Designing a minibinder against sirohydrochlorin cobaltochelatase

The target is sirohydrochlorin cobaltochelatase from Candidatus Lokiarchaeota archaeon.

Target sequence: MKIVIVLAMHGMPPNDFPQKETLDYFMLHSRLENMPGPPSPKMQQQYAELDSKMRNWPRTKENDQYYLTSNEIATVLSNQTSHKVVVGFNEFCSPSLDEAFEEALQLNPDKIIVVTPMMTQGGEHSEKDIPEAIERAKKKNPNIKFSYVWPFDISKIAVFLAEQIKEYY

Starting binder sequence: GLREEIMSVVRLALKVNPDNVVDIAEELLKQAVEEGEDPEEILEIVIYAVEIALDFSLSREVKKKARDFLKKLKRMRKES

Co-folded model of the target and the binder:
């Protein structure tokens, strides 16, 4: 059985995105969330252009530590599981969750396992955004098995946290 | 409304782009006034937003920048 892991991260804007475009992006983001009806095609296009520019903005240690740490987690996870890990970002950064699934599928897996370090139940990213991205990928690929590591076992979370705490006694 | 929209932007900046929150707030004030919003209303909203931002876990440098900007905004309010 060939397994590919998708590590689903939230993503962050880079710290050096142009200030005016950052404001424009955040304003459009807020408007799209709060509109009573569907946005105009023009508003959607403006958002898509800024979103694409932000997602494709080069990431460095100086402008996006979150990106670097996400890839470090993926590398260590791949080594520990002996499976390929593809990172996907829900917002702000490339590859998107959809793009990560496309990358994973190009490796011809029998199964895709999706995991996120956002382990707390009740969060929109873990309980809405990730499941919705999985459903989109399932519809396009009915022959591939998908598993989402959710919910986490609270006892196992506590074991992990307790081990980390020991370093601070 | 306008207040809620501005606060949504500032809260998003605090969540995902906190080092730039003061620069974003300053650009927001400039752009809103240029677009014809009431300067007194915008100034009050931006003052409130920066005061809220100071309650967040910001770096020392960003907090200083926020406090300096807040002093400037309050002077502008007093003179209007």
């Amino acid at each position: 059985m060939k397994i590919v892991i998708v590590l689903a991260m939230h993503g962050m804007p880079p710290n050096d995105f142009p200030q005016k475009e950052t404001l424009d992006y955040f304003m459009l983001h807020s408007r799209l969330e709060n509109m009573p009806g569907p946005p105009s095609p023009k508003m959607q296009q403006q958002y898509a252009e800024l979103d694409s520019k932000m997602r494709n903005w080069p990431r460095t240690k100086e402008n996006d530590q979150y990106y670097l740490t996400s890839n470090e987690i993926a590398t260590v996870l791949s080594n520990q599981t002996s499976h390929k890990v593809v990172v996907g970002f829900n917002e702000f950064c490339s590859p998107s969750l959809d793009e990560a699934f496309e990358e994973a599928l190009q490796l011809n897996p029998d199964k895709i396992i999706v995991v996120t370090p956002m382990m707390t139940q009740g969060g929109e990213h873990s309980e809405k955004d990730i499941p919705e991205a999985i459903e989109r990928a399932k519809k396009k690929n009915p022959n591939i098995k998908f598993s989402y590591v959710w919910p986490f076992d609270i006892s196992k979370i506590a074991v992990f946290l307790a081990e980390q705490i020991k370093e601070y006694y | 409304g306008l207040r809620e929209e501005i606060m949504s932007v500032v809260r998003l900046a605090l969540k995902v782009n906190p080092d730039n929150v003061v620069d974003i707030a300053e650009e927001l004030l400039k752009q809103a006034v240029e677009e014809g919003e009431d300067p007194e209303e915008i100034l009050e909203i931006v003052i409130y937003a920066v005061e809220i931002a100071l309650d967040f876990s910001l770096s020392r440098e960003v907090k200083k920048k926020a406090r300096d900007f807040l002093k400037k905004l309050k002077r502008m309010r007093k003179e209007s």

All structures and binding effects here are computed predictions, not experimental measurements.

1. Problem: Binder S8, in helix 1, grazes target S30 and N34, while L28, in helix 2, rests against target L23. Does S8→H/L28→F weaken the binder's hold? Solution: Yes, the predicted hold is reduced, and the mutant cannot be placed reliably on the target. Either larger side chain might crowd the interface. We keep the starting design.

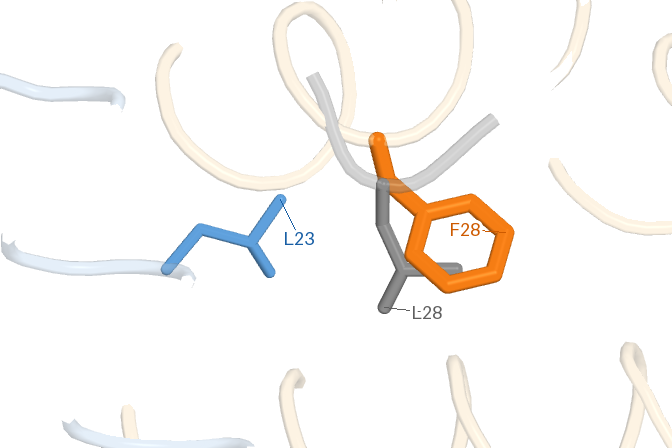
L28→F beside target L23, with the old side chain gray, the new one orange and target residues blue. Each close-up shows one of several predicted models, with close polar atoms joined by dashes; the text follows the consensus of the predictions, so the two can differ.

2. Problem: Consider V16→Y/R75→E. Binder V16, in helix 1, touches target P13, F26 and F92; R75, in helix 4, has no steady contact. Is binding raised, lowered or preserved? Solution: Predicted binding is roughly preserved. The tyrosine keeps P13 and F92 but trades F26 for target H10 and M12, perhaps an even exchange. E75 makes no lasting contact, and neither substitution is kept.

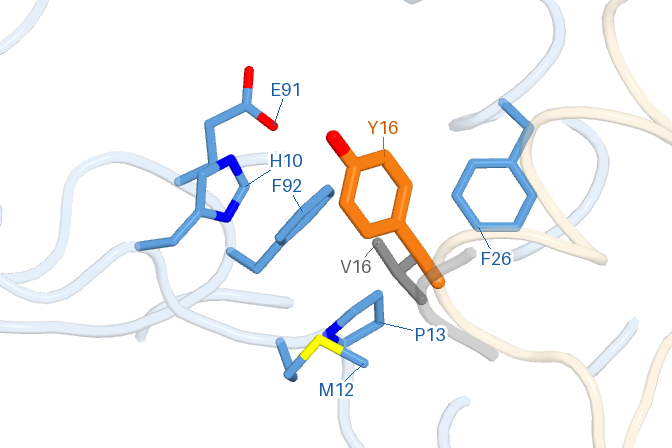
V16→Y with target H10, M12, P13, F26, E91 and F92.

3. Problem: Binder D23, in helix 2, lies against target Q19. If the design acquires D23→P, which way does binding move? Solution: Sharply downward, by prediction, with no dependable binding arrangement. Proline lacks a backbone amide hydrogen and may distort this contact helix, so D23 stays.

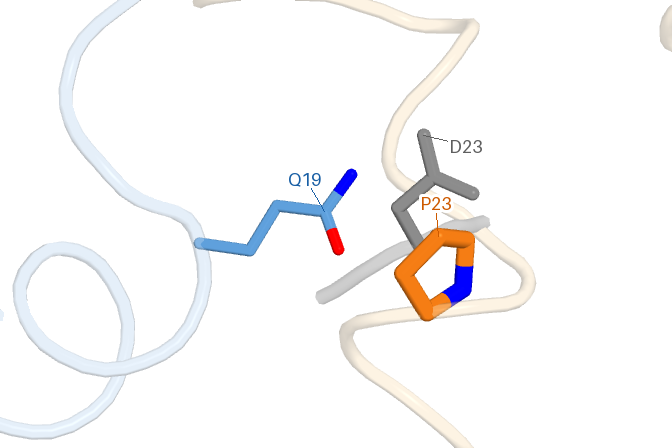
D23→P beside target Q19.

4. Problem: Binder E5, in helix 1, touches target M27 and forms a salt bridge with target R31. Is it true that E5→Q leaves binding unaffected? Solution: Yes, predicted binding is essentially unaffected. The neutral glutamine holds neither contact, suggesting that they contribute little. With nothing gained, E5 remains.

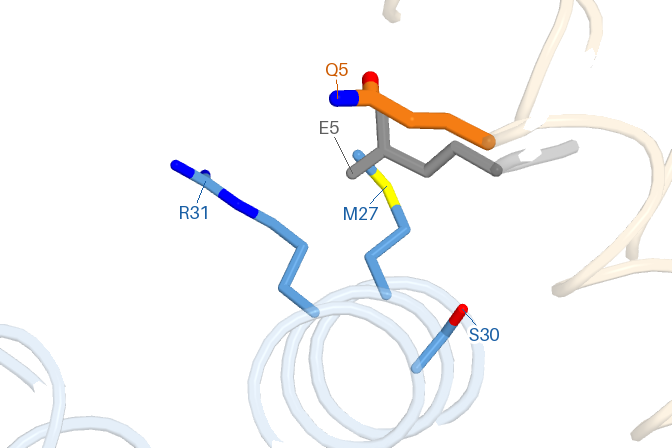
E5→Q with target M27, S30 and R31.

5. Problem: Binder I24, in helix 2, nestles against target T22 and F26. What happens to affinity with I24→A? Solution: Predicted affinity falls steeply, and the binder's placement becomes uncertain. Alanine's methyl group probably cannot fill the space against the F26 ring. We retain isoleucine.

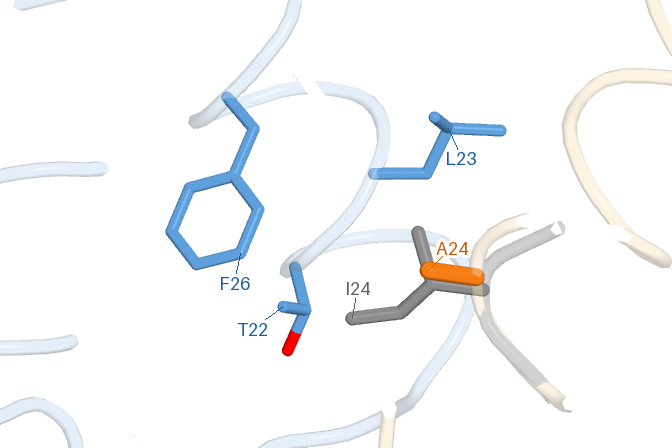
I24→A laid onto the earlier design's pose, with target T22, L23 and F26.

6. Problem: Neither binder A25, in helix 2, nor R75 steadily touches the target. Does A25→L/R75→E loosen the hold? Solution: No, the predicted hold becomes firmer. Neither new residue engages the target, so their contacts do not explain the gain. Leucine might brace the binder's fold, but neither substitution is tested alone. Both carry forward in the best design so far.

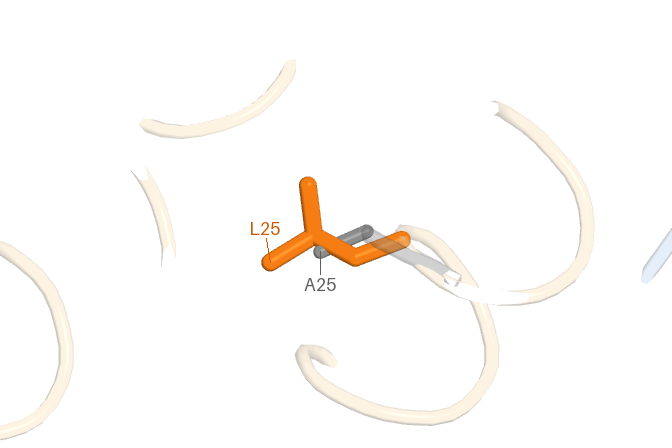
A25→L, with no target residue near enough to draw.

7. Problem: Consider L28→V, at the binder leucine that meets target L23. Does it raise, lower or preserve binding? Solution: It lowers predicted binding, although valine still touches L23. Being shorter and less suited to helices, valine may fit less snugly. Since the mutant containing phenylalanine also loses ground, leucine's shape may matter more than hydrophobicity alone. L28 stays.

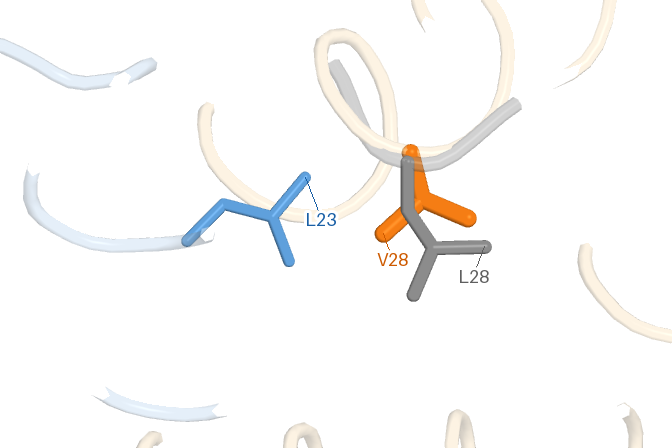
L28→V beside target L23.

8. Problem: Binder V16 now touches target M12 as well as P13, F26 and F92. N20, in helix 2, hydrogen-bonds to the backbone of target N15. Where would V16→L/N20→D send binding? Solution: Far downward, in the prediction, leaving no trustworthy bound structure. Aspartate cannot donate a hydrogen bond as asparagine does, and leucine may fit poorly, but we cannot separate their effects. Both are dropped.

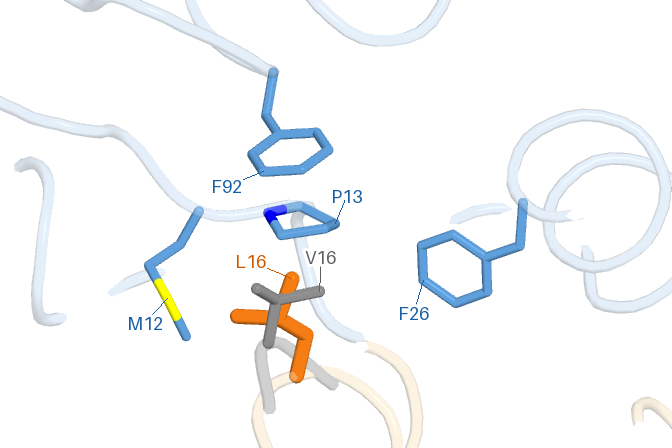
V16→L with target M12, P13, F26 and F92.

9. Problem: Binder L12, in helix 1, leans on target F26 and H29. Would L12→S leave binding unchanged? Solution: No, predicted binding drops heavily, and the mutant finds no convincing position on the target. Small, polar serine probably cannot replace leucine's nonpolar cover over these rings. We keep L12.

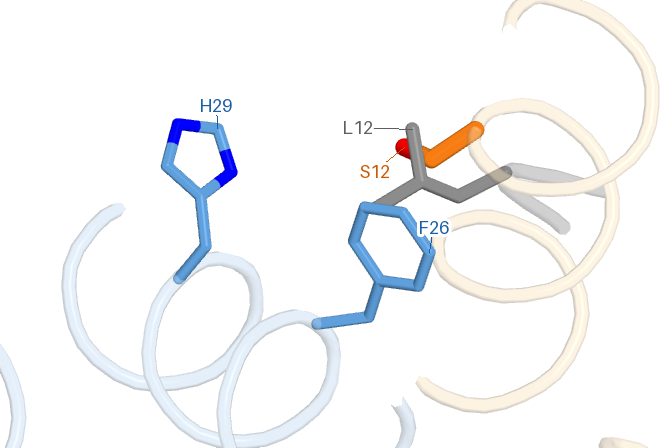
L12→S with target F26 and H29.

10. Problem: Binder Q31, in helix 2, touches target L23. What happens to affinity when Q31→R is introduced? Solution: Predicted affinity rises. Arginine keeps the L23 contact, adds a salt bridge with target D24 and hydrogen-bonds to the backbone of target K20. These gains apparently outweigh two changes elsewhere: binder K30 comes near the similarly charged target K20, and binder E5 loses target M27. This mutant becomes the best design so far.

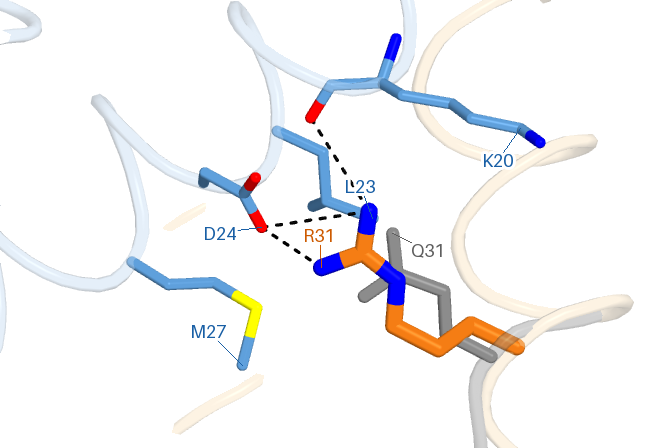
Q31→R with target K20, L23, D24 and M27.

11. Problem: Binder N20 hydrogen-bonds to the target's N15 backbone. Does N20→T reduce the hold? Solution: Yes, the predicted hold is greatly reduced. Threonine only brushes N15, and binder N17, in the loop after helix 1, also loses its hydrogen bond to that residue. Asparagine's amide seems to support both links, which would fit the loss seen with the aspartate-containing mutant too. N20 stays.

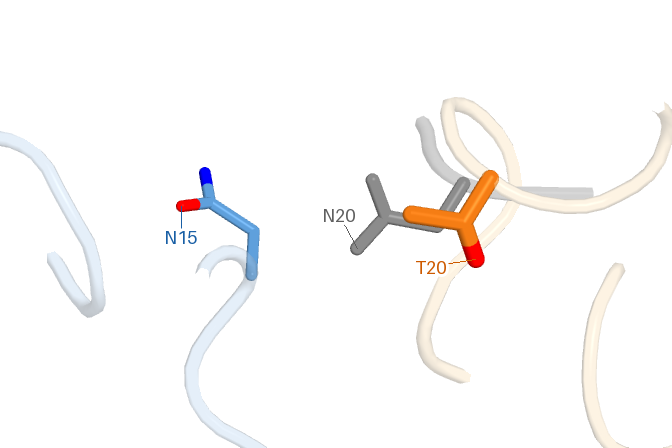
N20→T beside target N15.

12. Problem: Consider F56→T, in a binder loop with no steady target contact. Does binding rise, fall or hold? Solution: Predicted binding rises. Threonine makes no lasting contact either, so the contacts offer no explanation; a small polar residue may simply suit this loop. The substitution joins the best design so far.

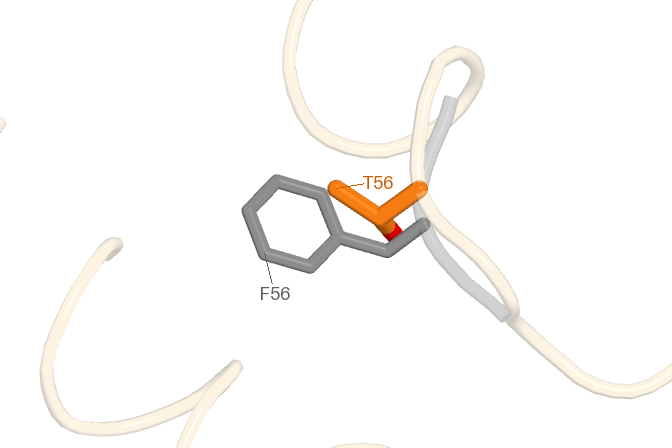
F56→T, with no target residue within drawing range.

13. Problem: Binder A66, in helix 4, does not engage the target. Supposing we make A66→G, which way does binding move? Solution: Probably nowhere; the prediction stays about flat. Glycine also lacks steady contacts, and its usual cost to helix stability is not evident here. We leave A66 in place.

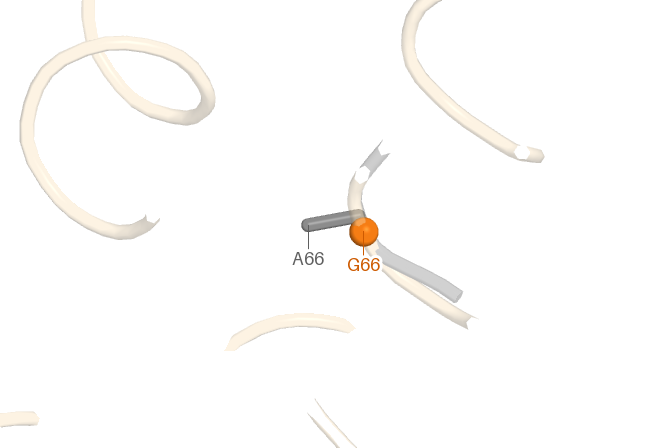
A66→G, with no target residue close enough to show.

14. Problem: Binder E5 forms a salt bridge with target R31, and V16 meets target M12, P13, F26 and F92. Is it true that E5→Y/V16→I makes no difference? Solution: No, predicted binding drops sharply, and the complex cannot be modelled with confidence. Losing the salt bridge seems an insufficient cause, given E5→Q. Tyrosine's bulk at position 5 or isoleucine's shape at 16 could be responsible, though size alone at 16 is doubtful because tyrosine was tolerated there. Neither is kept.

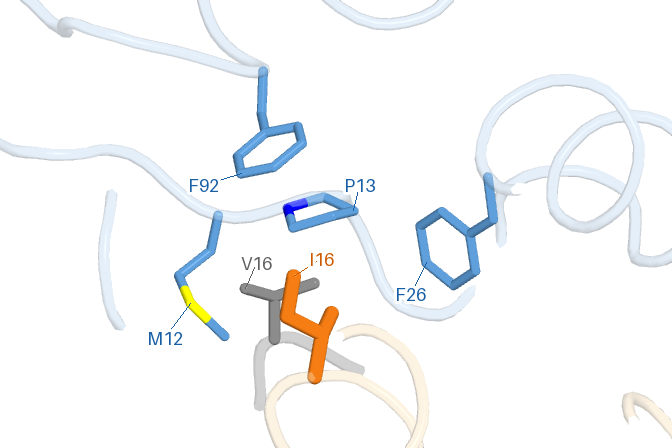
V16→I with target M12, P13, F26 and F92.

15. Problem: Binder D19, in helix 2, only skims target N15. What does D19→A do to affinity? Solution: Predicted affinity holds about steady. Alanine makes similarly faint contact, suggesting that the carboxylate matters little. The substitution is not adopted.

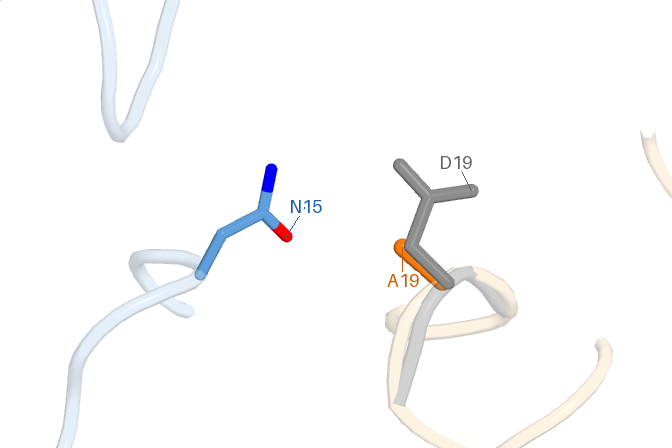
D19→A beside target N15.

The best design overall is mutant 12, carrying A25→L/Q31→R/F56→T/R75→E. It is predicted to bind far better than the starting design, with a confidently modelled interface.

Final binder sequence: GLREEIMSVVRLALKVNPDNVVDILEELLKRAVEEGEDPEEILEIVIYAVEIALDTSLSREVKKKARDFLKKLKEMRKES

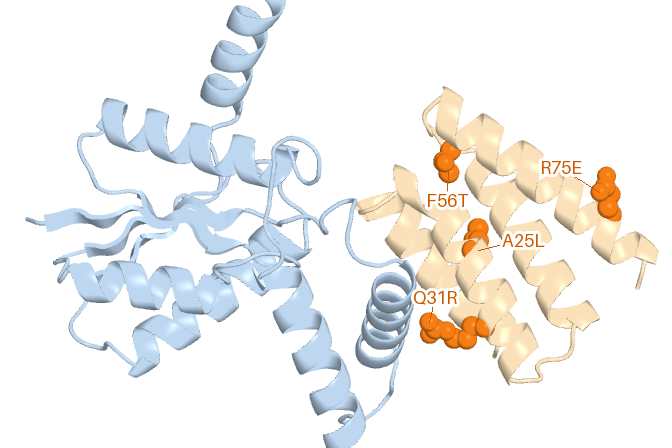
The final complex, with the target pale blue, the binder pale orange and the side chains that differ from the start as orange spheres.

What, then, does this target want? The predictions favor nonpolar side chains from binder helices 1 and 2 around target F26, supplied by V9, L12, A13, V16 and I24. L12 and I24 appear to need their bulk, and leucine is the preferred partner for target L23 at position 28. Valine is the safest choice at 16, although the mutants tried there all carry a second substitution.

Around this patch, the predictions favor binder asparagines at 17 and 20 for hydrogen bonds to target N15, and arginine at binder position 31 to reach target D24 and the K20 backbone. The charges on binder E5 and D19 look dispensable. Away from the interface, the modelled gains come from T56 and from L25 and E75 together.

The predictions argue against shrinking binder L12, I24 or L28, replacing N20, or putting proline at position 23, as well as the pairs S8→H/L28→F and E5→Y/V16→I.